# Design review: a nanobody against Spirotrichea acyl carrier protein

Target, acyl carrier protein from Spirotrichea: MRTFYYPDQHHHHLNQEPHVLAKRIIKVCGDRLRHIDPNRWDGVPVTFKTHWNDENDAMDIKTCVLIHDAVENEFNIEIDDRKHLLQSVQDVFHYVMSMHAAV

Starting nanobody (VHH): QVQLVETGGGLVQPGGSLRLSCAASGFTFEDRLLGWARQVPGKGLEWVSYINLDGRTNYQDSVKGRFTISRDNAKSTVYLQMNSLKPEDTAVYYCATLGTGELGDSDDLSWGQGTQVTVSS

Modelled complex:
Amino acid sequence: MRTFYYPDQHHHHLNQEPHVLAKRIIKVCGDRLRHIDPNRWDGVPVTFKTHWNDENDAMDIKTCVLIHDAVENEFNIEIDDRKHLLQSVQDVFHYVMSMHAAV
Amino acid sequence: QVQLVETGGGLVQPGGSLRLSCAASGFTFEDRLLGWARQVPGKGLEWVSYINLDGRTNYQDSVKGRFTISRDNAKSTVYLQMNSLKPEDTAVYYCATLGTGELGDSDDLSWGQGTQVTVSS
Repeated sequence: MRTFYYPDQHHHHLNQEPHVLAKRIIKVCGDRLRHIDPNRWDGVPVTFKTHWNDENDAMDIKTCVLIHDAVENEFNIEIDDRKHLLQSVQDVFHYVMSMHAAV
Repeated sequence: QVQLVETGGGLVQPGGSLRLSCAASGFTFEDRLLGWARQVPGKGLEWVSYINLDGRTNYQDSVKGRFTISRDNAKSTVYLQMNSLKPEDTAVYYCATLGTGELGDSDDLSWGQGTQVTVSS
């Protein structure tokens, strides 16, 4: 098994690698989903296939906005709810990776 | 169990093109994020590109517009088309996939053996 190494020790950390960010995203999303609706999400594994806007109803939309809040806090980024509706782990991963690439 | 095999590397002149292929087995291909990383001589590994389950892509700034990642779920294969190659693209290129578990031991990054790309006149 190979691991990522950065020879420059000043500012490269594993927590900025895609696999580290993916694990953080899965955890943040999973924790928030279980807080919002434990009847739906307790005991349910969260993966790259997980999505939370199946019915596009008010509860699902609120879930998306609450996930935005959790992601903003975890990664210190801004998600404009009027422009973005992140509905899945994949959506969050793509968004976060796009913001990290800009930094 | 996870196996990733890169092919398509070689020696090419600046401005040339190469297409890397990565054949995958041992997992449900369509359920995983796939990507390419490279190790430039004298530096650590860096991500080059990745492609989500739904086909959305992301690229390192230095390769945007020159490199294209794609996946063929029917063939369990991910590709990296590299155009307008520069000497700084010289590296060992690795195909990679991310684990799918929420927590625990199955989140390991899986790699191929790598394929050498050398851009030199």

The site combined the target's N-terminal segment, several helices and the loop around F48. The binder's framework held target R2, F4 and Y5, while CDR1 and CDR2 covered target F48, K49 and the helix carrying Q90, D91, F93, H94 and M97. CDR3 reached target H19, I26, R34 and V46. Numbering is sequential along each chain and follows no antibody scheme.

All structures and outcomes here reflect a computational prediction of the interface, and none was measured in a laboratory. A script chose the replacements, and each candidate was built on the running best and compared with it.

## 1. L33Y+L53Y+T57N

Binder L33 in CDR1 lay against target F48 and F93. In CDR2, L53 touched target F48 and Q90, with a backbone hydrogen bond to the latter, and T57 grazed target H94.

The candidate ranked worse and was dropped. It had no reliable bound position. The tyrosines may have crowded the patch around F48, but the effects of the three replacements could not be separated.

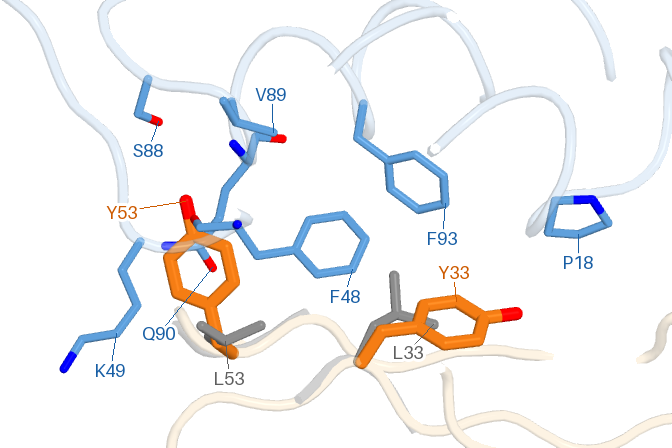
L53Y and L33Y are laid onto the earlier pose near target F48, Q90 and F93, with old side chains gray, new ones orange and target residues blue. These views use one predicted model apiece and draw its polar contacts as dashes; the discussion ignores those that don't recur across predictions.

## 2. L33G

This replacement removed the binder side chain that touched target F48 and F93. It was predicted to be deleterious and was not kept. The complex could not be modelled with confidence. Glycine probably left the aromatic patch uncovered, and it may also have loosened CDR1.

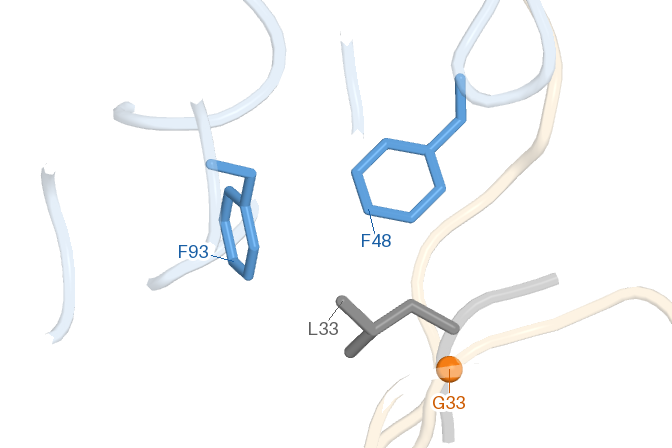
L33G is shown beside target F48 and F93.

## 3. Y50F

Binder Y50 in CDR2 rested on target F93 and M97. Removing its hydroxyl was predicted to be neutral, so the starting design remained the running best. The phenylalanine touched target P18 instead, suggesting that one nonpolar contact could stand in for another here.

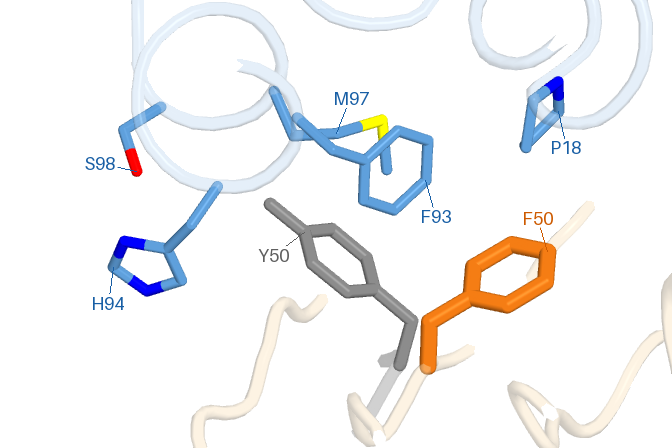
Y50F is shown with target P18, F93 and M97.

## 4. L98F

Binder L98 in CDR3 contacted target H19. With phenylalanine there, the candidate ranked better and became the running best.

The ring kept H19 and also reached target P18, A22 and F93, probably filling space between the helices that leucine had left open. Elsewhere, binder N52 settled against target F48 and Q90, while binder D31, L33 and L53 lost their packing with target K49, F48 and Q90, respectively.

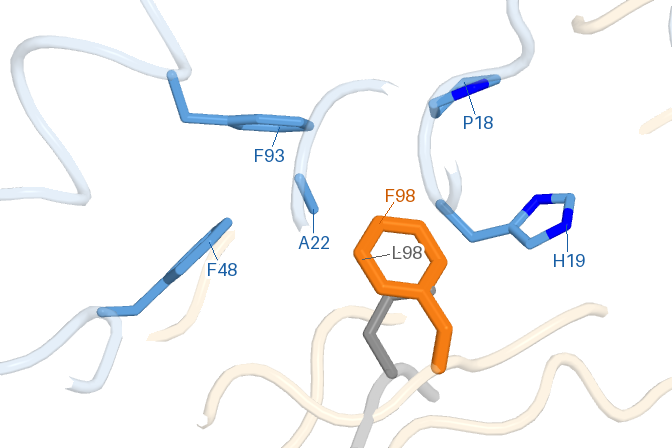
L98F is shown among target P18, H19, A22 and F93.

## 5. G101S

Binder G101 in CDR3 only brushed target I26, V46 and T47. Serine ranked about the same and was not adopted. It rested on T47, and binder D108 gained a salt bridge with target K23, but these additions brought no evident advantage.

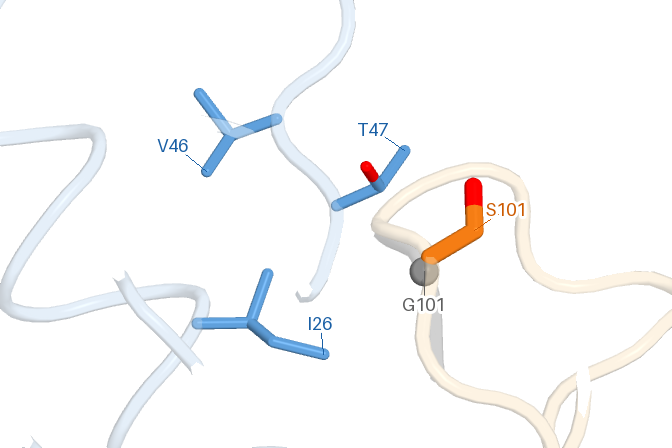
G101S is shown near target I26, V46 and T47.

## 6. R56N+T100W+E102M

Binder R56 in CDR2 formed a salt bridge with target D91 and leaned on H94. In CDR3, T100 lay against target F48, their backbones hydrogen-bonded. Binder E102 touched target I26 and V46, hydrogen-bonded to the V46 backbone and formed a salt bridge with R34.

The candidate was predicted to bind far worse and was discarded. No dependable pose emerged. Losing the charged partners of D91 and R34 was a plausible cause, as was the bulk of tryptophan, but neither was tested alone.

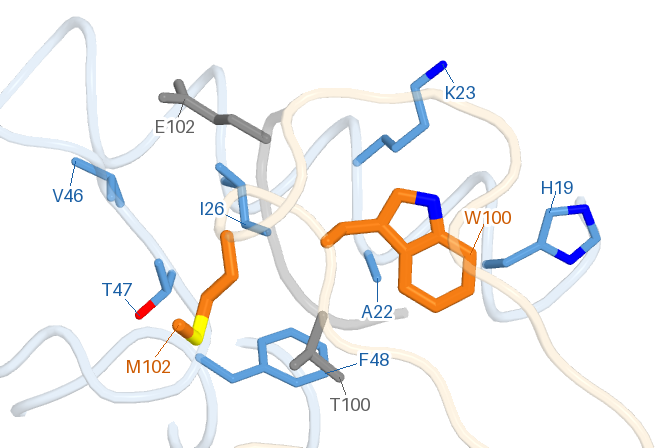
T100W and E102M are shown with target I26, V46, T47 and F48.

## 7. R56Q+T100V+L109Y

Binder R56 paired with target D91 and touched H94, binder T100 engaged target F48, and binder L109 in CDR3 sat against target F4 and H19.

This combination ranked far worse, leaving the running best unchanged. Its placement on the target was uncertain. Glutamine could not supply the salt bridge, although the missing threonine hydroxyl or the larger ring at 109 might have mattered as much.

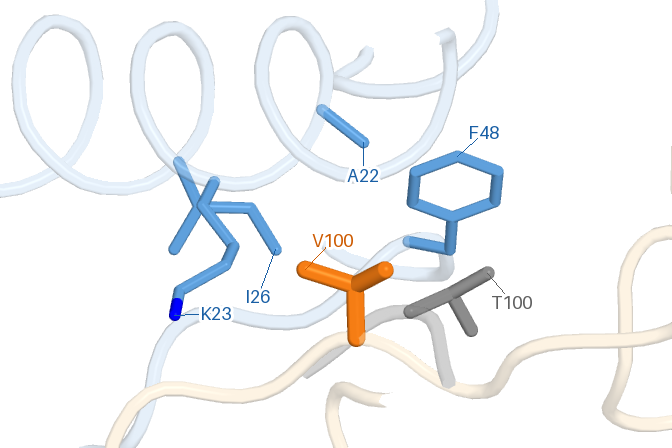
T100V is shown near target A22, K23, I26 and F48.

## 8. R56I+N58L+G101D

Besides R56, the partner of target D91 and H94, this candidate altered two binder residues with only faint contacts: N58 in CDR2, near target M97 and S98, and G101, near target I26, V46 and T47. It ranked worse and was set aside.

I56 retained target H94 but lost D91. L58 spread over target H94, M97, S98 and A101, and binder D101 met target T47. Contacts around target Q90 also rearranged. The added nonpolar packing may have failed to repay the lost salt bridge, though any of the replacements could have carried a cost.

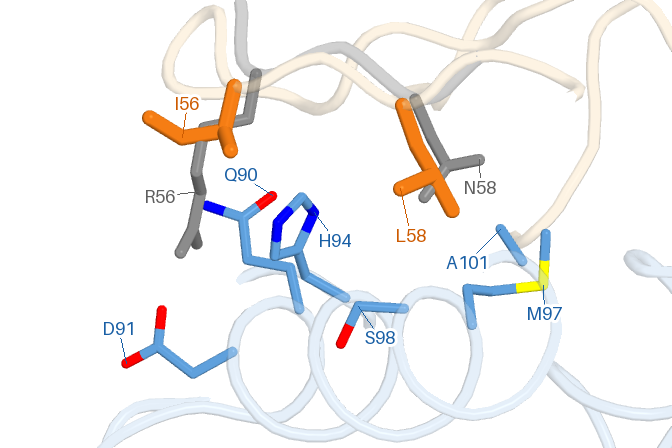
N58L and R56I are shown with target D91, H94, M97, S98 and A101.

## 9. F98Y

Binder F98 touched target P18, H19, A22 and F93. Adding a hydroxyl was predicted to be deleterious, so phenylalanine stayed.

Tyrosine kept only P18 and H19. Binder Y50 gained contact with target P18, but binder N52 lost its packing and T100 lost its backbone hydrogen bond to target F48. The longer, polar-tipped side chain probably fitted this largely nonpolar space poorly and displaced its neighbours.

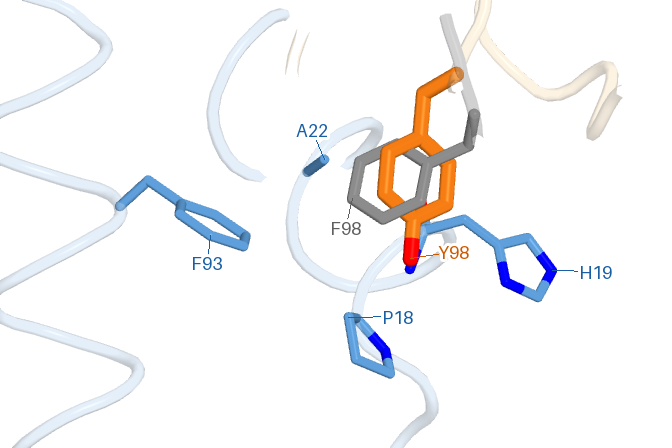
F98Y is shown among target P18, H19, A22 and F93.

## 10. G101V

Valine replaced the binder glycine that skimmed target I26, V46 and T47. The candidate ranked worse and was not retained.

Like serine, valine contacted T47. Binder N52 lost target F48 while binder L33 regained it, and new contacts appeared with target Y5 and H94. These shifts did not clearly explain the result. Since serine had been tolerated, valine's branching may have strained the loop.

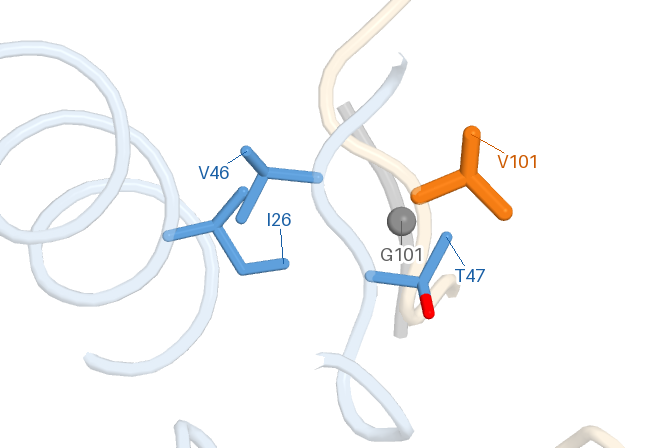
G101V is shown near target I26, V46 and T47.

## 11. D54F

Binder D54 in CDR2 lay against target Q90 and hydrogen-bonded to it through the backbone. Phenylalanine was predicted to be strongly deleterious and was rejected.

No trustworthy pose was obtained. Although the aspartate had sat near the like charge of target D91 in the starting design, a small polar residue probably suited this part of CDR2 better than a large hydrophobic ring.

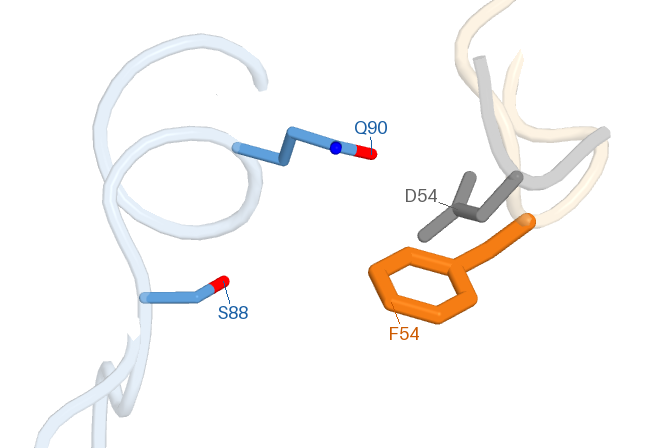
D54F is shown beside target S88 and Q90.

## 12. N52R

Binder N52 in CDR2 touched target F48 and Q90. The arginine candidate ranked far worse, and the running best stood. The binder could not be placed reliably. A long, charged side chain may have been hard to accommodate beside the target's aromatic residues, even with acidic D91 nearby.

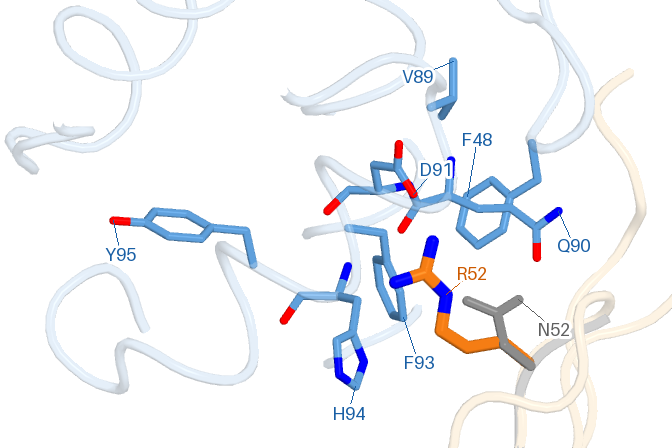
N52R is laid onto the earlier pose near target F48, Q90, D91, F93 and H94.

## 13. D107S

Binder D107 in CDR3 formed a salt bridge with target K23. Its replacement was predicted to be neutral and was not carried forward. Serine still touched the lysine, which suggested that this particular charge pair contributed little.

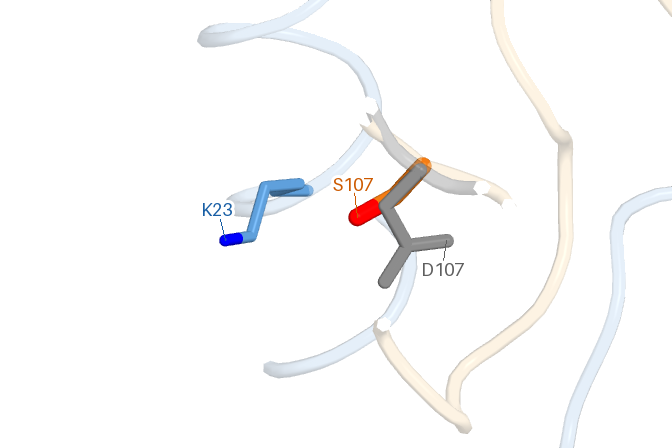
D107S is shown beside target K23.

## 14. N52I

Binder N52, still against target F48 and Q90, was changed to isoleucine. The candidate was predicted to bind better and became the running best, now carrying N52I+L98F.

I52 contacted target F93 in place of the asparagine's partners. A compact hydrocarbon side chain probably matched this aromatic surface better than either a polar amide or the long, charged arginine.

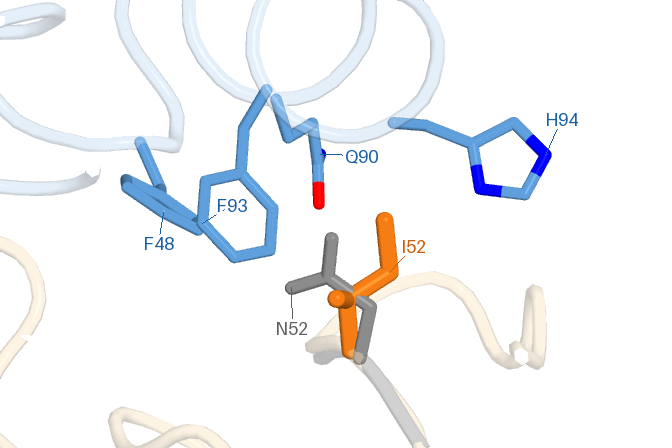
N52I is shown with target F48, Q90, F93 and H94.

## 15. F98I+E102Y+D105G

In the running best, binder F98 touched target P18, H19 and A22. Binder E102 linked target I26, R34 and V46, whereas binder D105 had no consistent partner. The candidate ranked far worse and was dropped.

I98 reached target P18, H19 and F48 but not A22. Y102 merely grazed I26 and V46, without the glutamate's salt bridge or hydrogen bonds. Binder T100 lost its backbone bond to target F48, and binder L103 left target P45. Despite some new packing by binder I52 and T100, CDR3 appeared to have loosened from the target loop, though no single replacement could be blamed.

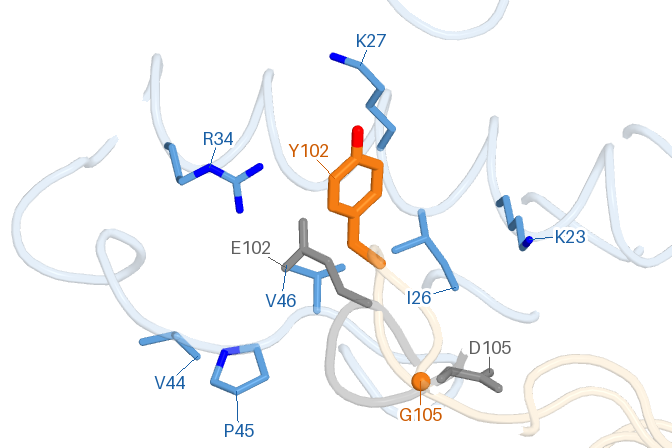
E102Y and D105G are shown with target K23, I26, R34, P45 and V46.

## 16. G101S+G104E+L109V

All three positions lay in CDR3. G101 lightly touched target I26, V46 and T47, G104 had no lasting target contact, and L109 rested on target F4 and H19. Together the replacements were predicted to be beneficial, and the candidate became the running best.

S101 met T47, E104 had no steady partner, and V109 kept H19 but released F4. Binder W47 gained a hydrogen bond to target H19, and binder S106 came against target K23. The loop may have seated more comfortably. G101S alone had been neutral on an earlier design, hinting that the other replacements or the combination mattered.

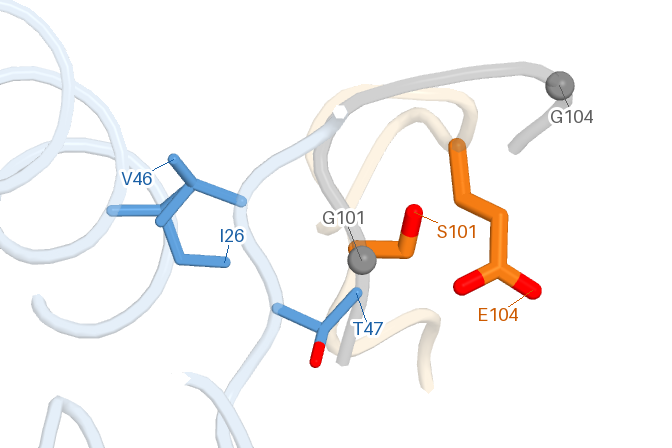
G101S and G104E are shown with target I26, V46 and T47.

## 17. N58P

Binder N58 made only glancing contact with target M97, S98 and V103. With proline there, the candidate was predicted to bind far worse and was not kept.

P58 touched target H94, and binder I52 gained target Q90 and H94. However, binder W47 lost its hydrogen bond to target H19, and binder S106 left target K23. Proline restricts the backbone and lacks an amide hydrogen, so it may have distorted the strand at the end of CDR2 and shifted the wider interface.

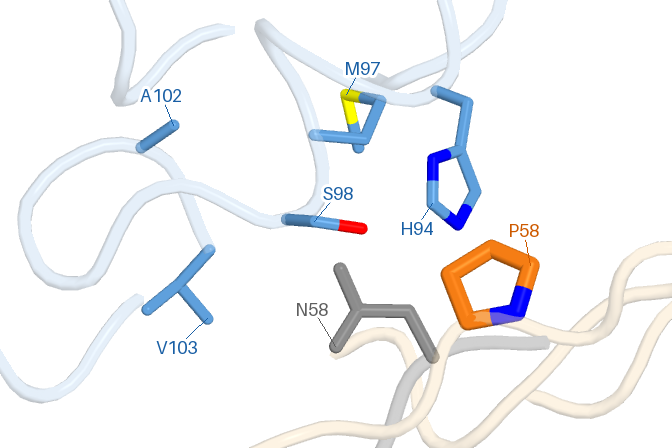
N58P is shown near target H94, M97, S98 and V103.

## The final design

Candidate 16 was the overall best. It carried N52I+L98F+G101S+G104E+L109V, ranked far better than the starting design and had a confidently predicted interface.

Final sequence: QVQLVETGGGLVQPGGSLRLSCAASGFTFEDRLLGWARQVPGKGLEWVSYIILDGRTNYQDSVKGRFTISRDNAKSTVYLQMNSLKPEDTAVYYCATFGTSELEDSDDVSWGQGTQVTVSS

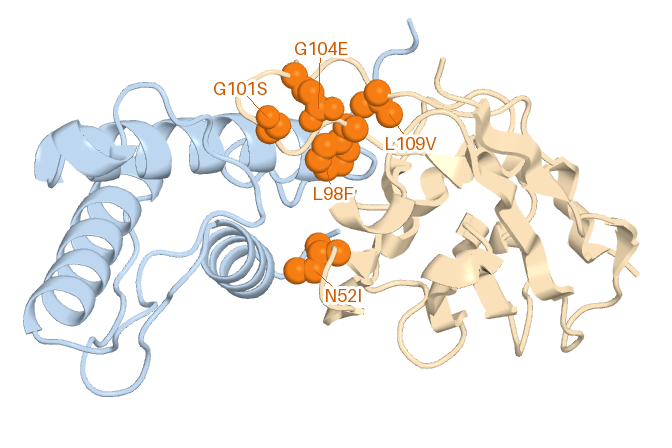
The whole final complex is shown with the target pale blue, the binder pale orange and side chains that differ from the start as orange spheres.

## What this target wants from a binder

The predictions favored well-fitted nonpolar side chains over target P18, H19, A22 and F93. The clearest evidence came from binder F98 and I52, each beneficial as a single replacement. Binder L33 and an aromatic residue at 50, either tyrosine or phenylalanine, completed this patch. Framework A37, L45, W47, Y94 and W111 held the target's N-terminal segment, though none was varied.

Around that core, the favored designs kept polar anchors: binder D54 on target Q90, R56 with target D91, T100 on the backbone of target F48, and E102 with target R34 and V46. Every candidate that replaced one of them ranked worse, but only D54 was changed alone. The salt bridge from binder D107 to target K23 appeared dispensable. Binder position 101 accepted glycine or serine, while E104 and V109 were supported only in combination with S101.

The predictions disfavored glycine at binder position 33, arginine at 52, phenylalanine at 54, proline at 58, tyrosine at 98 and valine at 101. Added contacts alone were a poor guide, and the better-ranked designs improved the nonpolar fit while preserving the polar anchors.